# Editing a nanobody against the helical face of a coactosin-like protein

A single glutamate stood out at this site: it lay on a helix of the target, and several of the binder's loops met around it. The target was coactosin-like protein from *Dimorphilus gyrociliatus*, a member of a family of small actin-binding proteins. The binder was a nanobody, and both chains are numbered sequentially.

Target sequence: MDRQAIIEAYEDVRSDQTPTSWALFGFDDSDKIVLICSGNDNSEFLEKIADDQRQFVFVRVTTGDELSKRAKFAFISWIGENVAALKRAKMTQARSLIKEVVKSFSAEISPSDKDEITEEKILQEVKRAGGANYGTGM

Starting nanobody: EVQLVESGGGLVQAGGSLRLSCAASGSIFSPGLKRWYRQAPGKQRELVASIFSSGITNYVDSVKGRFTISRDNAENTLYLQMNSLKPEDTAVYYCWDMPLGDGIRYYWGQGTQVTVSS

Backbone model:
């Protein structure tokens, strides 16, 4: 993997001093994990998720009310339905490799389709992972 | 220890151009993530542009198509080419550098004033 590019994108999304809210990672022709792009509008990465691609997204969402906003993070592992079996089988190792850099997030999502990773759905997942842990267990 | 020095600021008429430079004093300017920020009077500091170690660039919408971030690894210098300048671009411009490594350390420059008159 291009470790430095992933470090840079991880810091960029986590920083309170940038508008960057998501980073999209993919695989180059040598099957190496690389940064594809990043942006500040969470609807934009959905347009770049493709059925023939293996992709990761590190994404920032804001929880709480007007007086107590908190940044939460999700890690998304996407395997497109048209991805060949050999590449699909390699995704478990690739996921472990990128997590050496992308270490801190509230929720991990391995969606079956794009409807599971709208900003609303991501927000639900980060709230579920964080909000139910105290007193009631999750 | 890295110290960053900006240069190339000044007074320019609207529609004009300036090129800002940023260099590290006394050490090699690593090819890591670099940014330009600006702070207008009475406003919060805002990101202007980023250049990643990969060469990928990002810009805020207000400068897209007018400003170009670049670097020269042989000269160890970061640039911001600013074209079609507007009075709202008036600010102190800061370079920012994250060295190669774990992504924890970063450094700010001291700033250079850009003033765009109408």
């Amino acid at each position: 993997m291009d470790r430095q590019a992933i470090i840079e994108a991880y810091e960029d999304v986590r920083s309170d001093q940038t508008p960057t809210s998501w980073a999209l990672f993919g695989f180059d022709d040598s099957d190496k994990i690389v940064l594809i792009c990043s942006g500040n509008d969470n609807s934009e990465f959905l347009e770049k998720i493709a059925d023939d691609q293996r992709q990761f997204v590190f994404v920032r969402v804001t929880t709480g009310d007007e007086l107590s906003k908190r940044a939460k993070f999700a890690f998304i592992s996407w395997i497109g339905e048209n991805v060949a079996a050999l590449k699909r089988a390699k995704m478990t190792q690739a996921r472990s490799l990128i997590k050496e850099v992308v270490k801190s997030f509230s929720a991990e999502i391995s969606p079956s389709d794009k409807d599971e990773i709208t900003e609303e759905k991501i927000l639900q997942e980060v709230k579920r992972a964080g909000g139910a842990n105290y007193g009631t267990g999750m | 220890e890295v110290q960053l020095v900006e240069s190339g600021g000044g007074l320019v008429q609207a529609g004009g151009s300036l090129r800002l430079s940023c260099a590290a004093s006394g050490s090699i300017f690593s090819p890591g993530l670099k940014r330009w920020y600006r702070q207008a009077p009475g406003k919060q500091r805002e990101l202007v542009a980023s250049i990643f170690s990969s060469g990928i660039t990002n810009y805020v919408d207000s400068v897209k198509g007018r400003f170009t971030i670049s670097r020269d690894n042989a000269e160890n210098t970061l640039y911001l080419q600013m074209n079609s300048l507007k009075p709202e671009d008036t600010a102190v411009y800061y370079c920012w550098d994250m060295p190669l490594g774990d992504g924890i350390r970063y450094y700010w420059g001291q700033g250079t004033q850009v003033t765009v008159s109408s």

The glutamate was target Glu8. In the starting model, binder Leu33 (CDR1) packed against it and hydrogen-bonded to it through its backbone. Ser53 (CDR2) hydrogen-bonded to it through both backbone and side chain, and Phe52 (CDR2) and Met98 (CDR3) lay against it. Around this center, binder Arg35 formed salt bridges with target Glu11 and Asp12, Ile56 packed on Leu35 of a neighboring strand, and Asn58 hydrogen-bonded to Ser38. Leu100 and Gly101 of CDR3 met Gln4. On the framework, the Tyr37 side chain hydrogen-bonded to the backbone of Gln17, while Leu47 packed on Thr18 and Pro19.

Structures and binding outcomes alike were computed, and nothing was measured. Each round edited the parent sequence, meaning the best design so far, and was compared with it.

## 1. Ser53Lys/Asn58Ser

With Ser53Lys/Asn58Ser, the nanobody was far less likely to bind, by the model, so the parent sequence stayed as it was. Ser53 had hydrogen-bonded to target Glu8, and Asn58 to Ser38. No reliable pose emerged for the variant. Lysine could in principle have attracted Glu8, so opposite charge was apparently not enough; the two edits could not be separated.

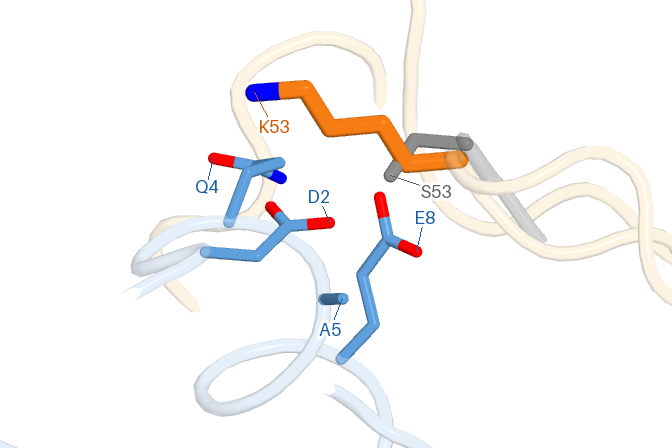
Ser53Lys laid onto the parent's pose, with the old side chain gray, the new one orange, and target Asp2, Gln4, Ala5 and Glu8 blue. These views use one predicted model apiece and draw its polar contacts as dashes; the text counts only contacts that most of the models share.

## 2. Ile56Ala/Gly101Thr

Predicted binding was greatly reduced by Ile56Ala/Gly101Thr, and neither edit was kept. Ile56 in CDR2 had packed on target Leu35, and the backbone of Gly101 in CDR3 had hydrogen-bonded to Gln4. The model gave no dependable placement for the pair. Alanine's small side chain probably left less nonpolar surface for Leu35, though threonine may have contributed.

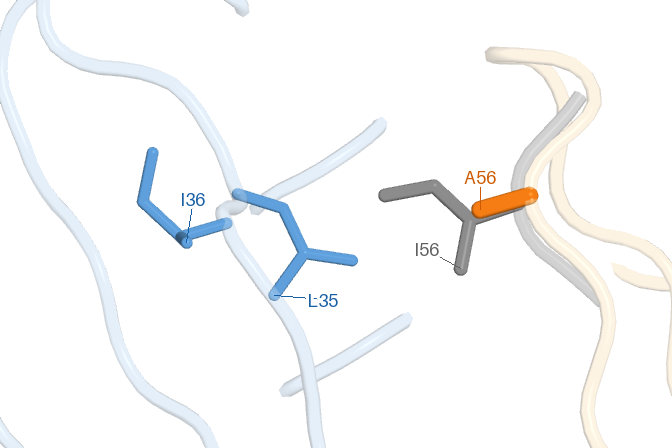
Ile56Ala laid onto the parent's pose, beside target Leu35 and Ile36.

## 3. Ile56Val/Ile104Val

The pair Ile56Val/Ile104Val was predicted to be advantageous, and both edits entered the parent sequence. Val56 packed on target Leu35 and also on Ile36. Residue 104, in CDR3, had no steady target contact before or after. Elsewhere, Met98 lost its packing on Glu8, and Leu100 and Gly101 lost their contacts with Gln4. The gain at position 56 may have outweighed those losses, but the round did not isolate it.

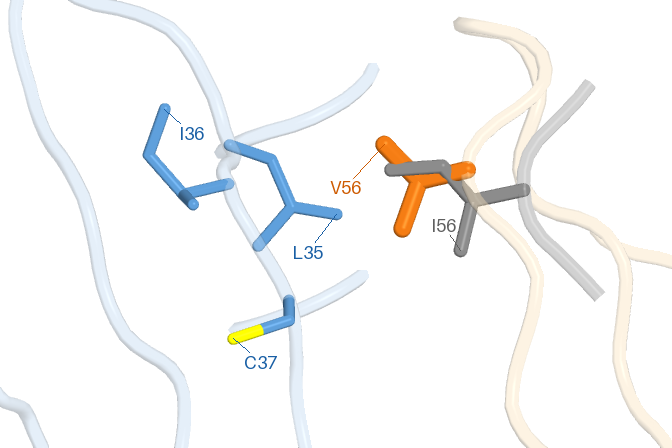
Ile56Val beside target Leu35, Ile36 and Cys37.

## 4. Leu33Ile/Phe52Leu

Leu33Ile/Phe52Leu made the modelled interaction much weaker, and the parent sequence was retained. Leu33 had packed on target Glu8, and Phe52 on Glu8, Ala9 and Leu35. No convincing pose was found for the variant. Leucine is nonpolar but lacks phenylalanine's flat aromatic ring, which may have mattered; the isoleucine could also have contributed.

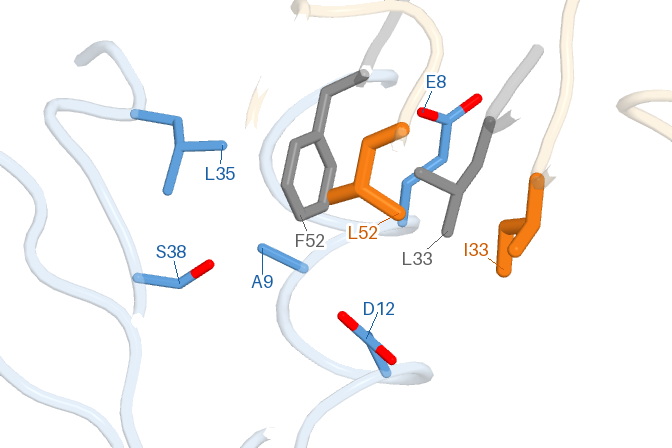
Leu33Ile and Phe52Leu, with target Glu8, Ala9, Asp12, Leu35 and Ser38.

## 5. Gly32Asn

Gly32Asn, made alone, left the nanobody less likely to bind, by the model, and was dropped. Gly32 in CDR1 had only brushed target Glu8; Asn32 made similarly marginal contact with Gln4 and Glu8. Meanwhile, Ser53 gained a hydrogen bond to the backbone of Ala5, and Val56 gained packing on Cys37. These contacts did not explain the decline.

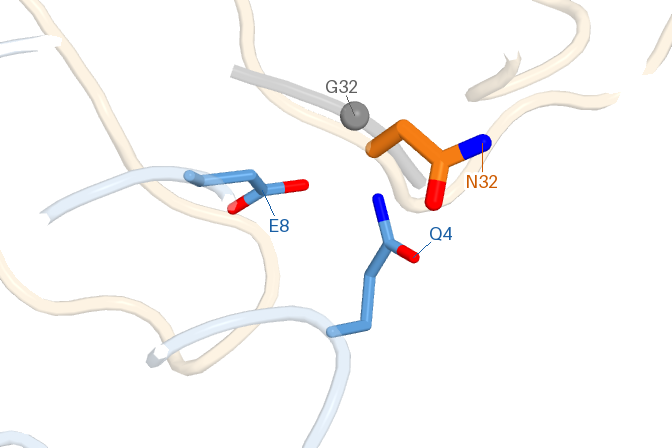
Gly32Asn beside target Gln4 and Glu8.

## 6. Gly32Leu/Ser53Arg

Gly32Leu/Ser53Arg was predicted to be severely damaging, and the parent sequence did not change. Ser53 had by now added packing on target Gln4 to its hydrogen bonds with Glu8, while Gly32 sat at the edge of Glu8. The variant's pose could not be trusted. Two much larger side chains may have crowded this area, but their effects were not separated.

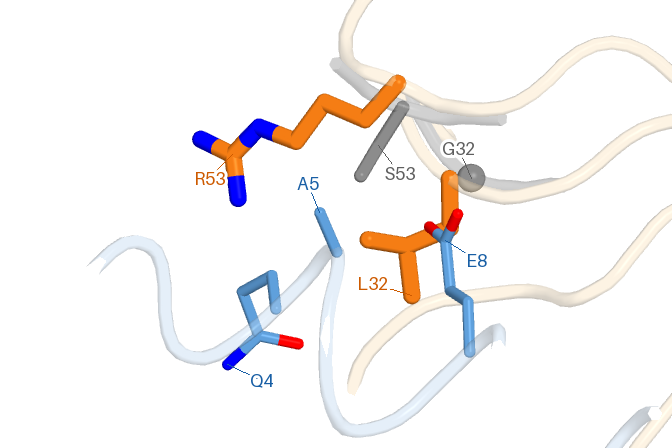
Gly32Leu and Ser53Arg, with target Gln4, Ala5 and Glu8.

## 7. Ser53Gly/Tyr106Lys

The model expected much weaker binding from Ser53Gly/Tyr106Lys, and both edits were discarded. Glycine has no side chain with which to replace the serine's hydrogen bond to target Glu8, a likely part of the loss. Tyr106 in CDR3 had made no steady target contact, yet its change to lysine could not be excluded as a cause. No firm pose was available to settle the matter.

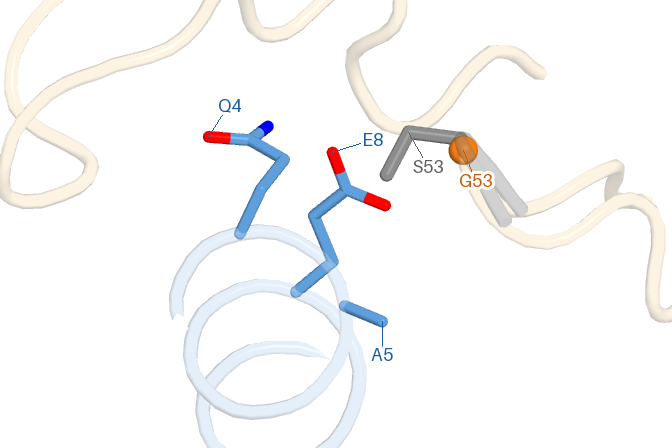
Ser53Gly beside target Gln4, Ala5 and Glu8.

## 8. Phe52Val/Gly101Ser

Predicted binding fell sharply with Phe52Val/Gly101Ser, so the parent sequence stood. Phe52 had covered target Glu8, Ala9 and Leu35, whereas Gly101 made only slight contact with Gln4 and Ile7. Valine is smaller and not aromatic, so it probably covered less of that surface. The variant yielded no reliable pose, and the serine's share remained unknown.

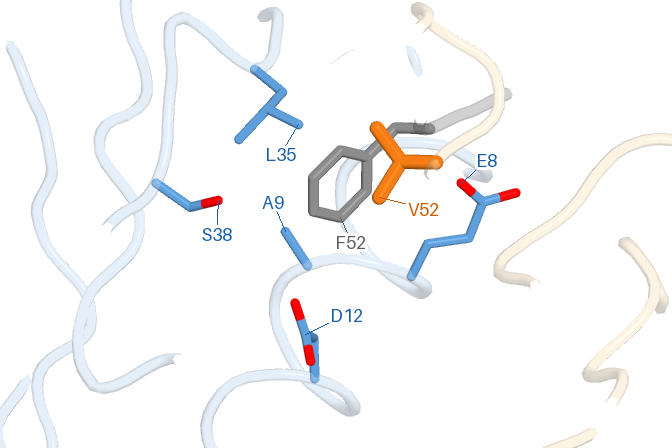
Phe52Val, with target Glu8, Ala9, Asp12, Leu35 and Ser38.

## 9. Leu33Met/Asn58Asp

Leu33Met/Asn58Asp was much less likely to bind, by the model, and was not carried forward. Leu33 had packed on target Glu8, and Asn58 had hydrogen-bonded to Ser38. Aspartate brought a negative charge to a target face already rich in acidic residues, which may have been unfavorable. With methionine changed at the same time and no dependable pose, that remained a suggestion.

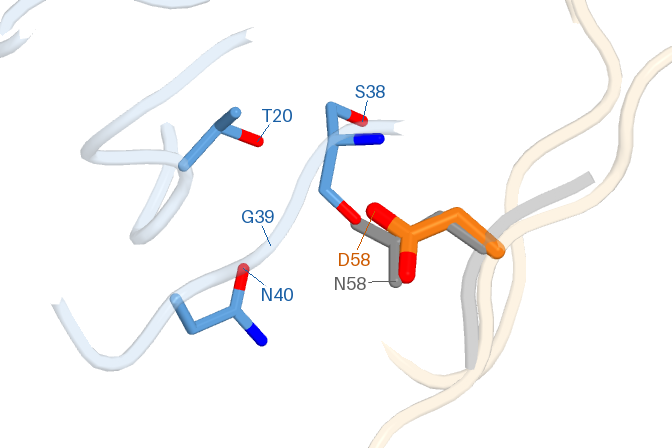
Asn58Asp laid onto the parent's pose, with target Thr20, Ser38, Gly39 and Asn40.

## 10. Leu33Ile/Ser53Thr

The modelled interaction became far weaker with Leu33Ile/Ser53Thr, and the parent sequence was kept. Both residues had met target Glu8, and Ser53 had also packed on Gln4. Threonine preserves serine's hydroxyl but adds bulk, so even a modest increase in size may have been unwelcome. Isoleucine offered an alternative explanation, and the model supplied no trustworthy pose.

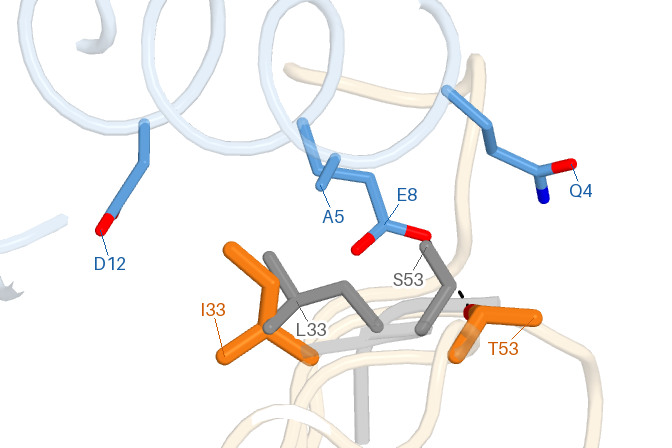
Leu33Ile and Ser53Thr, with target Gln4, Ala5, Glu8 and Asp12.

## 11. Leu33Lys/Phe52Asn

Leu33Lys/Phe52Asn greatly reduced predicted binding and left the parent sequence unaltered. Phe52 had packed on target Glu8, Ala9 and Leu35, with Leu33 also against Glu8. Asparagine is polar and has no ring, making it a poor substitute for that broad nonpolar contact. The lysine's own effect was hidden by the double change, and the pose was unresolved.

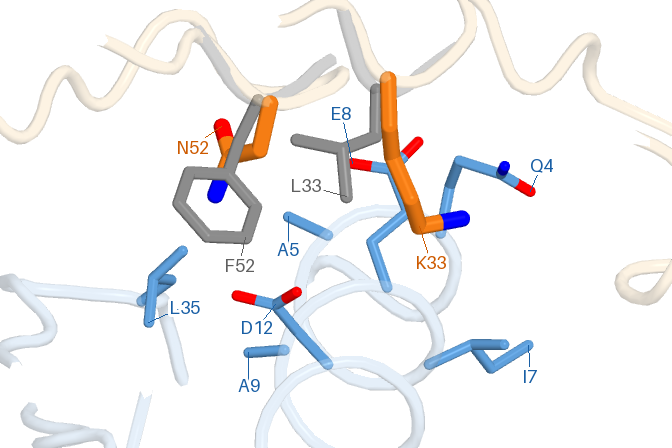
Leu33Lys and Phe52Asn laid onto the parent's pose, with target Gln4, Ala5, Ile7, Glu8, Ala9, Asp12 and Leu35.

## 12. Gly32Arg/Ser53Arg

Gly32Arg/Ser53Arg was predicted to be highly damaging, and neither arginine was retained. Both positions lay near target Glu8, where positive charge might have seemed suitable. Yet the arginines were far bulkier than the residues they replaced, and crowding may have outweighed attraction. No settled pose showed where they went, or which did more harm.

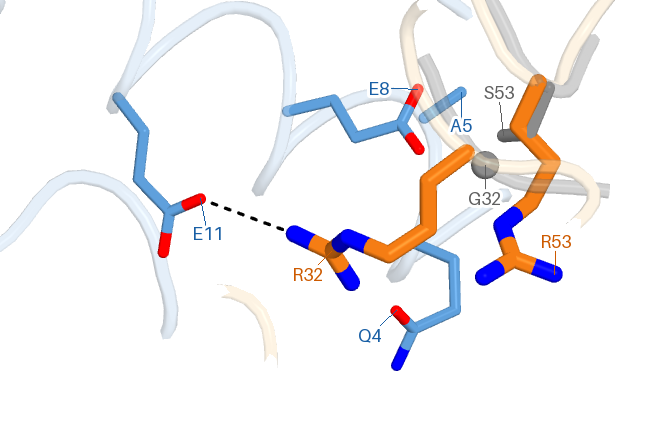
Gly32Arg and Ser53Arg, with target Gln4, Ala5, Glu8 and Glu11.

## 13. Ser53Tyr/Ser54Gly

By the model, Ser53Tyr/Ser54Gly made binding much less likely, and the parent sequence remained in place. Ser53 had hydrogen-bonded to target Glu8 and packed on Gln4; its neighbor Ser54 had only grazed Asp2, Ala5 and Leu35. Tyrosine also carries a hydroxyl, but its large ring was probably hard to fit where serine had been. The glycine's part was unclear without a reliable pose.

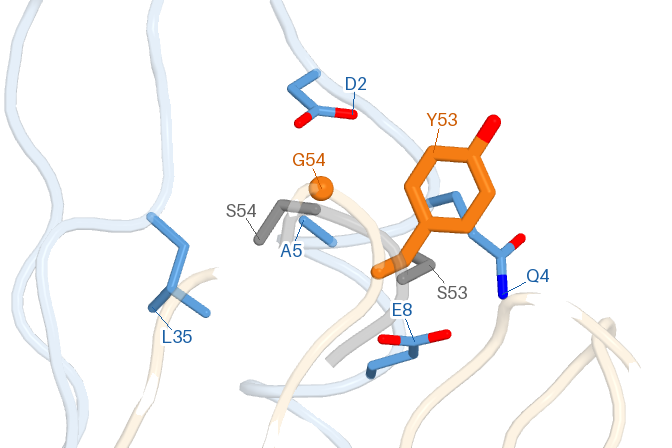
Ser53Tyr and Ser54Gly, with target Asp2, Gln4, Ala5, Glu8 and Leu35.

## 14. Val56Leu/Gly103Arg

Val56Leu/Gly103Arg brought a large drop in predicted binding, and the parent sequence kept its valine and glycine. Val56 had packed on target Leu35 and Ile36, while Gly103 in CDR3 had lain only loosely near Glu11. Leucine is nonpolar too, but its extra length may have disturbed the fit. The arginine was an equally possible cause, and no firm pose distinguished them.

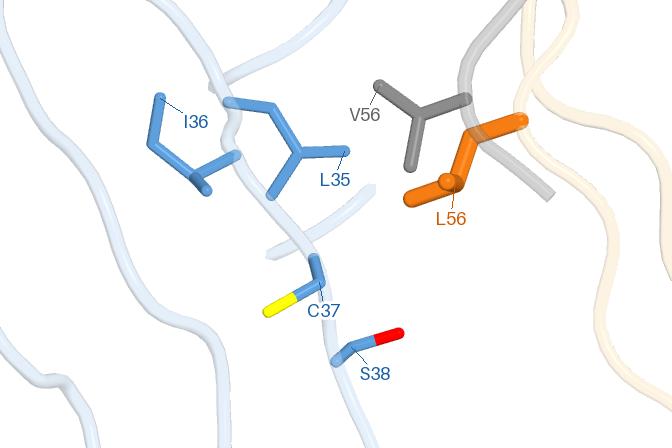
Val56Leu, with target Leu35, Ile36, Cys37 and Ser38.

## 15. Ser30Ala/Phe52Tyr

Ser30Ala/Phe52Tyr improved predicted binding, and both edits joined the parent sequence. Tyr52 kept the packing on target Glu8, Ala9 and Leu35, extended it to Asp12 and Ser38, and hydrogen-bonded to those last two. Tyrosine retains the aromatic ring and adds a polar hydroxyl, a plausible source of the gain. Residue 30 in CDR1 made no steady target contact in either version, but its contribution was not tested separately.

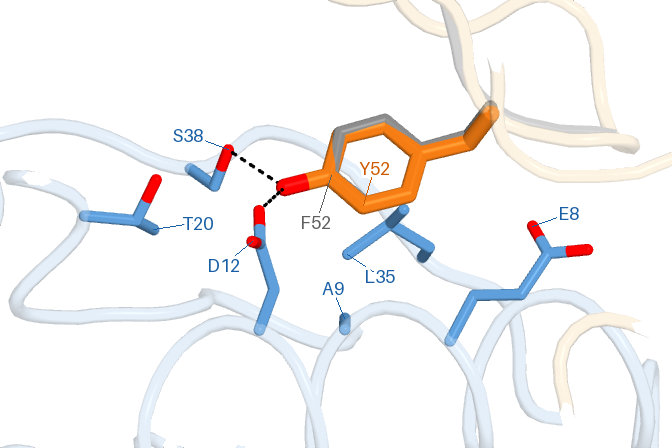
Phe52Tyr, with target Glu8, Ala9, Asp12, Thr20, Leu35 and Ser38.

## 16. Arg35Lys/Tyr52Asn

Predicted binding was much weaker with Arg35Lys/Tyr52Asn, so the parent sequence was unchanged. Arg35 had formed a salt bridge with target Asp12, and Tyr52 had both packed on and hydrogen-bonded to the same residue. Lysine preserved the positive charge, but asparagine removed the aromatic ring, a likely loss. The model reached no dependable pose, and the edits were not disentangled.

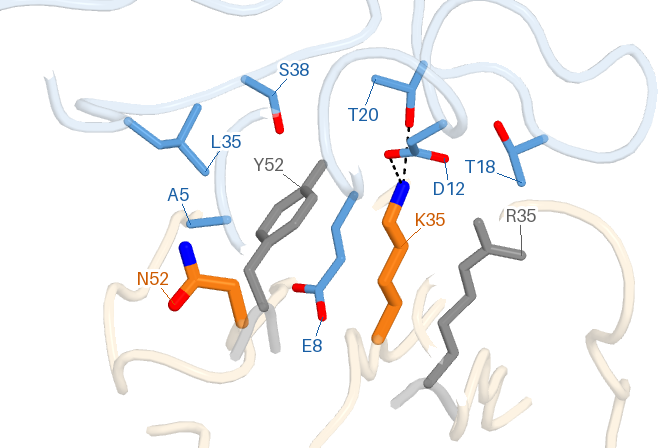
Arg35Lys and Tyr52Asn, with target Ala5, Glu8, Asp12, Thr18, Thr20, Leu35 and Ser38.

## 17. Leu33Asn

Leu33Asn, made alone, was more likely to bind, by the model, and was carried forward. The listed contacts were the same before and after: a backbone hydrogen bond to target Glu8 and packing on it. They therefore did not explain the gain, although a polar side chain may have suited charged Glu8 better than leucine did.

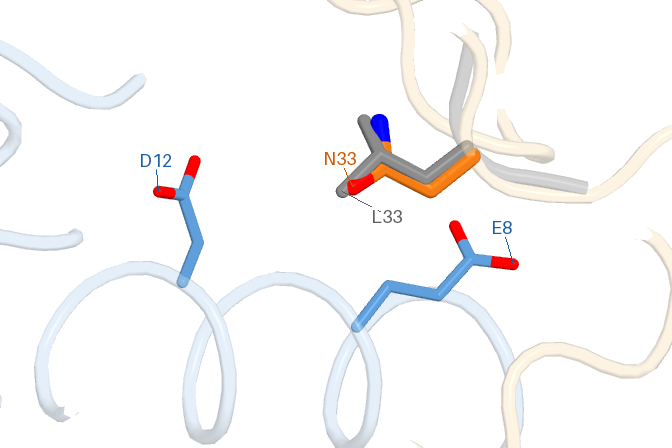
Leu33Asn beside target Glu8 and Asp12.

## 18. Tyr52Pro/Tyr106Glu

Tyr52Pro/Tyr106Glu was predicted to be strongly damaging, and the parent sequence was retained. Tyr52 had packed across target Glu8, Ala9, Asp12, Leu35 and Ser38, with hydrogen bonds to Asp12 and Ser38. Proline has neither the ring nor the hydroxyl, so those contacts were probably lost. Tyr106 had no steady target contact, but glutamate's effect was not isolated, and no reliable pose was obtained.

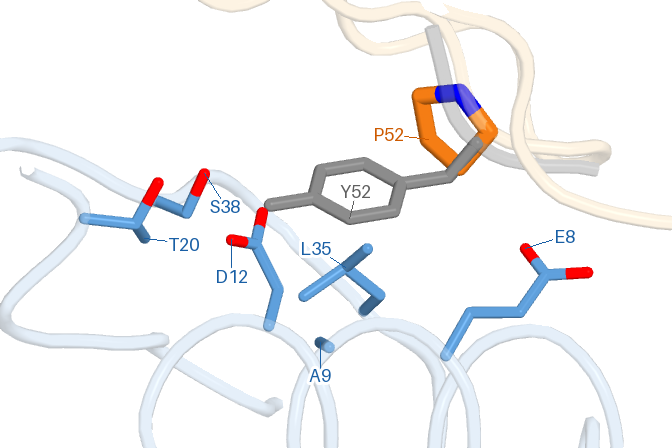
Tyr52Pro laid onto the parent's pose, with target Glu8, Ala9, Asp12, Thr20, Leu35 and Ser38.

## The final design and what the target favored

The best design overall was the parent sequence with Leu33Asn added. It carried Ser30Ala, Leu33Asn, Phe52Tyr, Ile56Val and Ile104Val, and its predicted binding was far stronger than that of the starting nanobody.

Final nanobody: EVQLVESGGGLVQAGGSLRLSCAASGSIFAPGNKRWYRQAPGKQRELVASIYSSGVTNYVDSVKGRFTISRDNAENTLYLQMNSLKPEDTAVYYCWDMPLGDGVRYYWGQGTQVTVSS

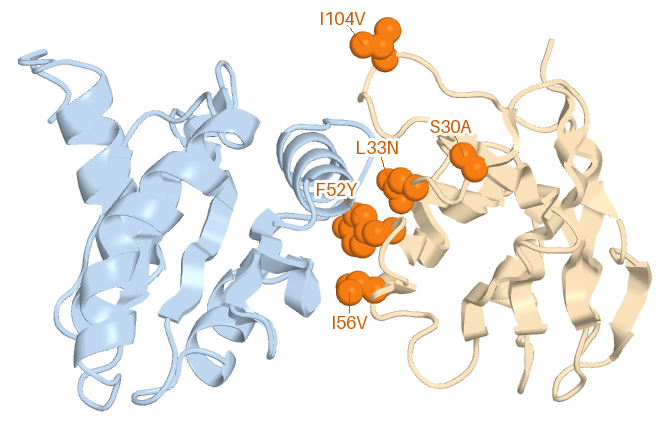
The whole final complex, with the target pale blue, the binder pale orange, and the side chains that differ from the start shown as orange spheres.

The predictions favored a binder that met target Glu8 with small or polar groups. At position 53 they favored serine: lysine, arginine, glycine, threonine and tyrosine all accompanied large losses, though always with a second edit. Position 33 favored asparagine, the only residue tested there alone; isoleucine, methionine and lysine failed in pairs. Glycine was preferred at position 32, where asparagine alone was unfavorable.

Position 52 favored an aromatic side chain, with tyrosine's hydroxyl a probable advantage near Asp12 and Ser38. Leucine, valine, asparagine and proline all appeared in failed pairs. At position 56, valine suited the nonpolar strand surface of Leu35, Ile36 and Cys37, while alanine and leucine did poorly in company with other changes.

Around this core, the final model placed Arg35 in a salt bridge with Asp12, Lys64 in another with Glu44, and Asn58 in hydrogen bonds with Thr20 and Asn40. Tyr37 and Leu47 held the loop at Gln17, Thr18 and Pro19. Arg35 and Asn58 were worth keeping on present evidence, since their replacements fared badly, if only in pairs. Asp61 lay near the like-charged Glu44, a possible weakness that no round examined. Overall, the predictions favored a compact serine beside Glu8, an aromatic residue with a hydroxyl next to it, and a modest nonpolar side chain over the strand; they gave little support to bulk or added positive charge at position 53.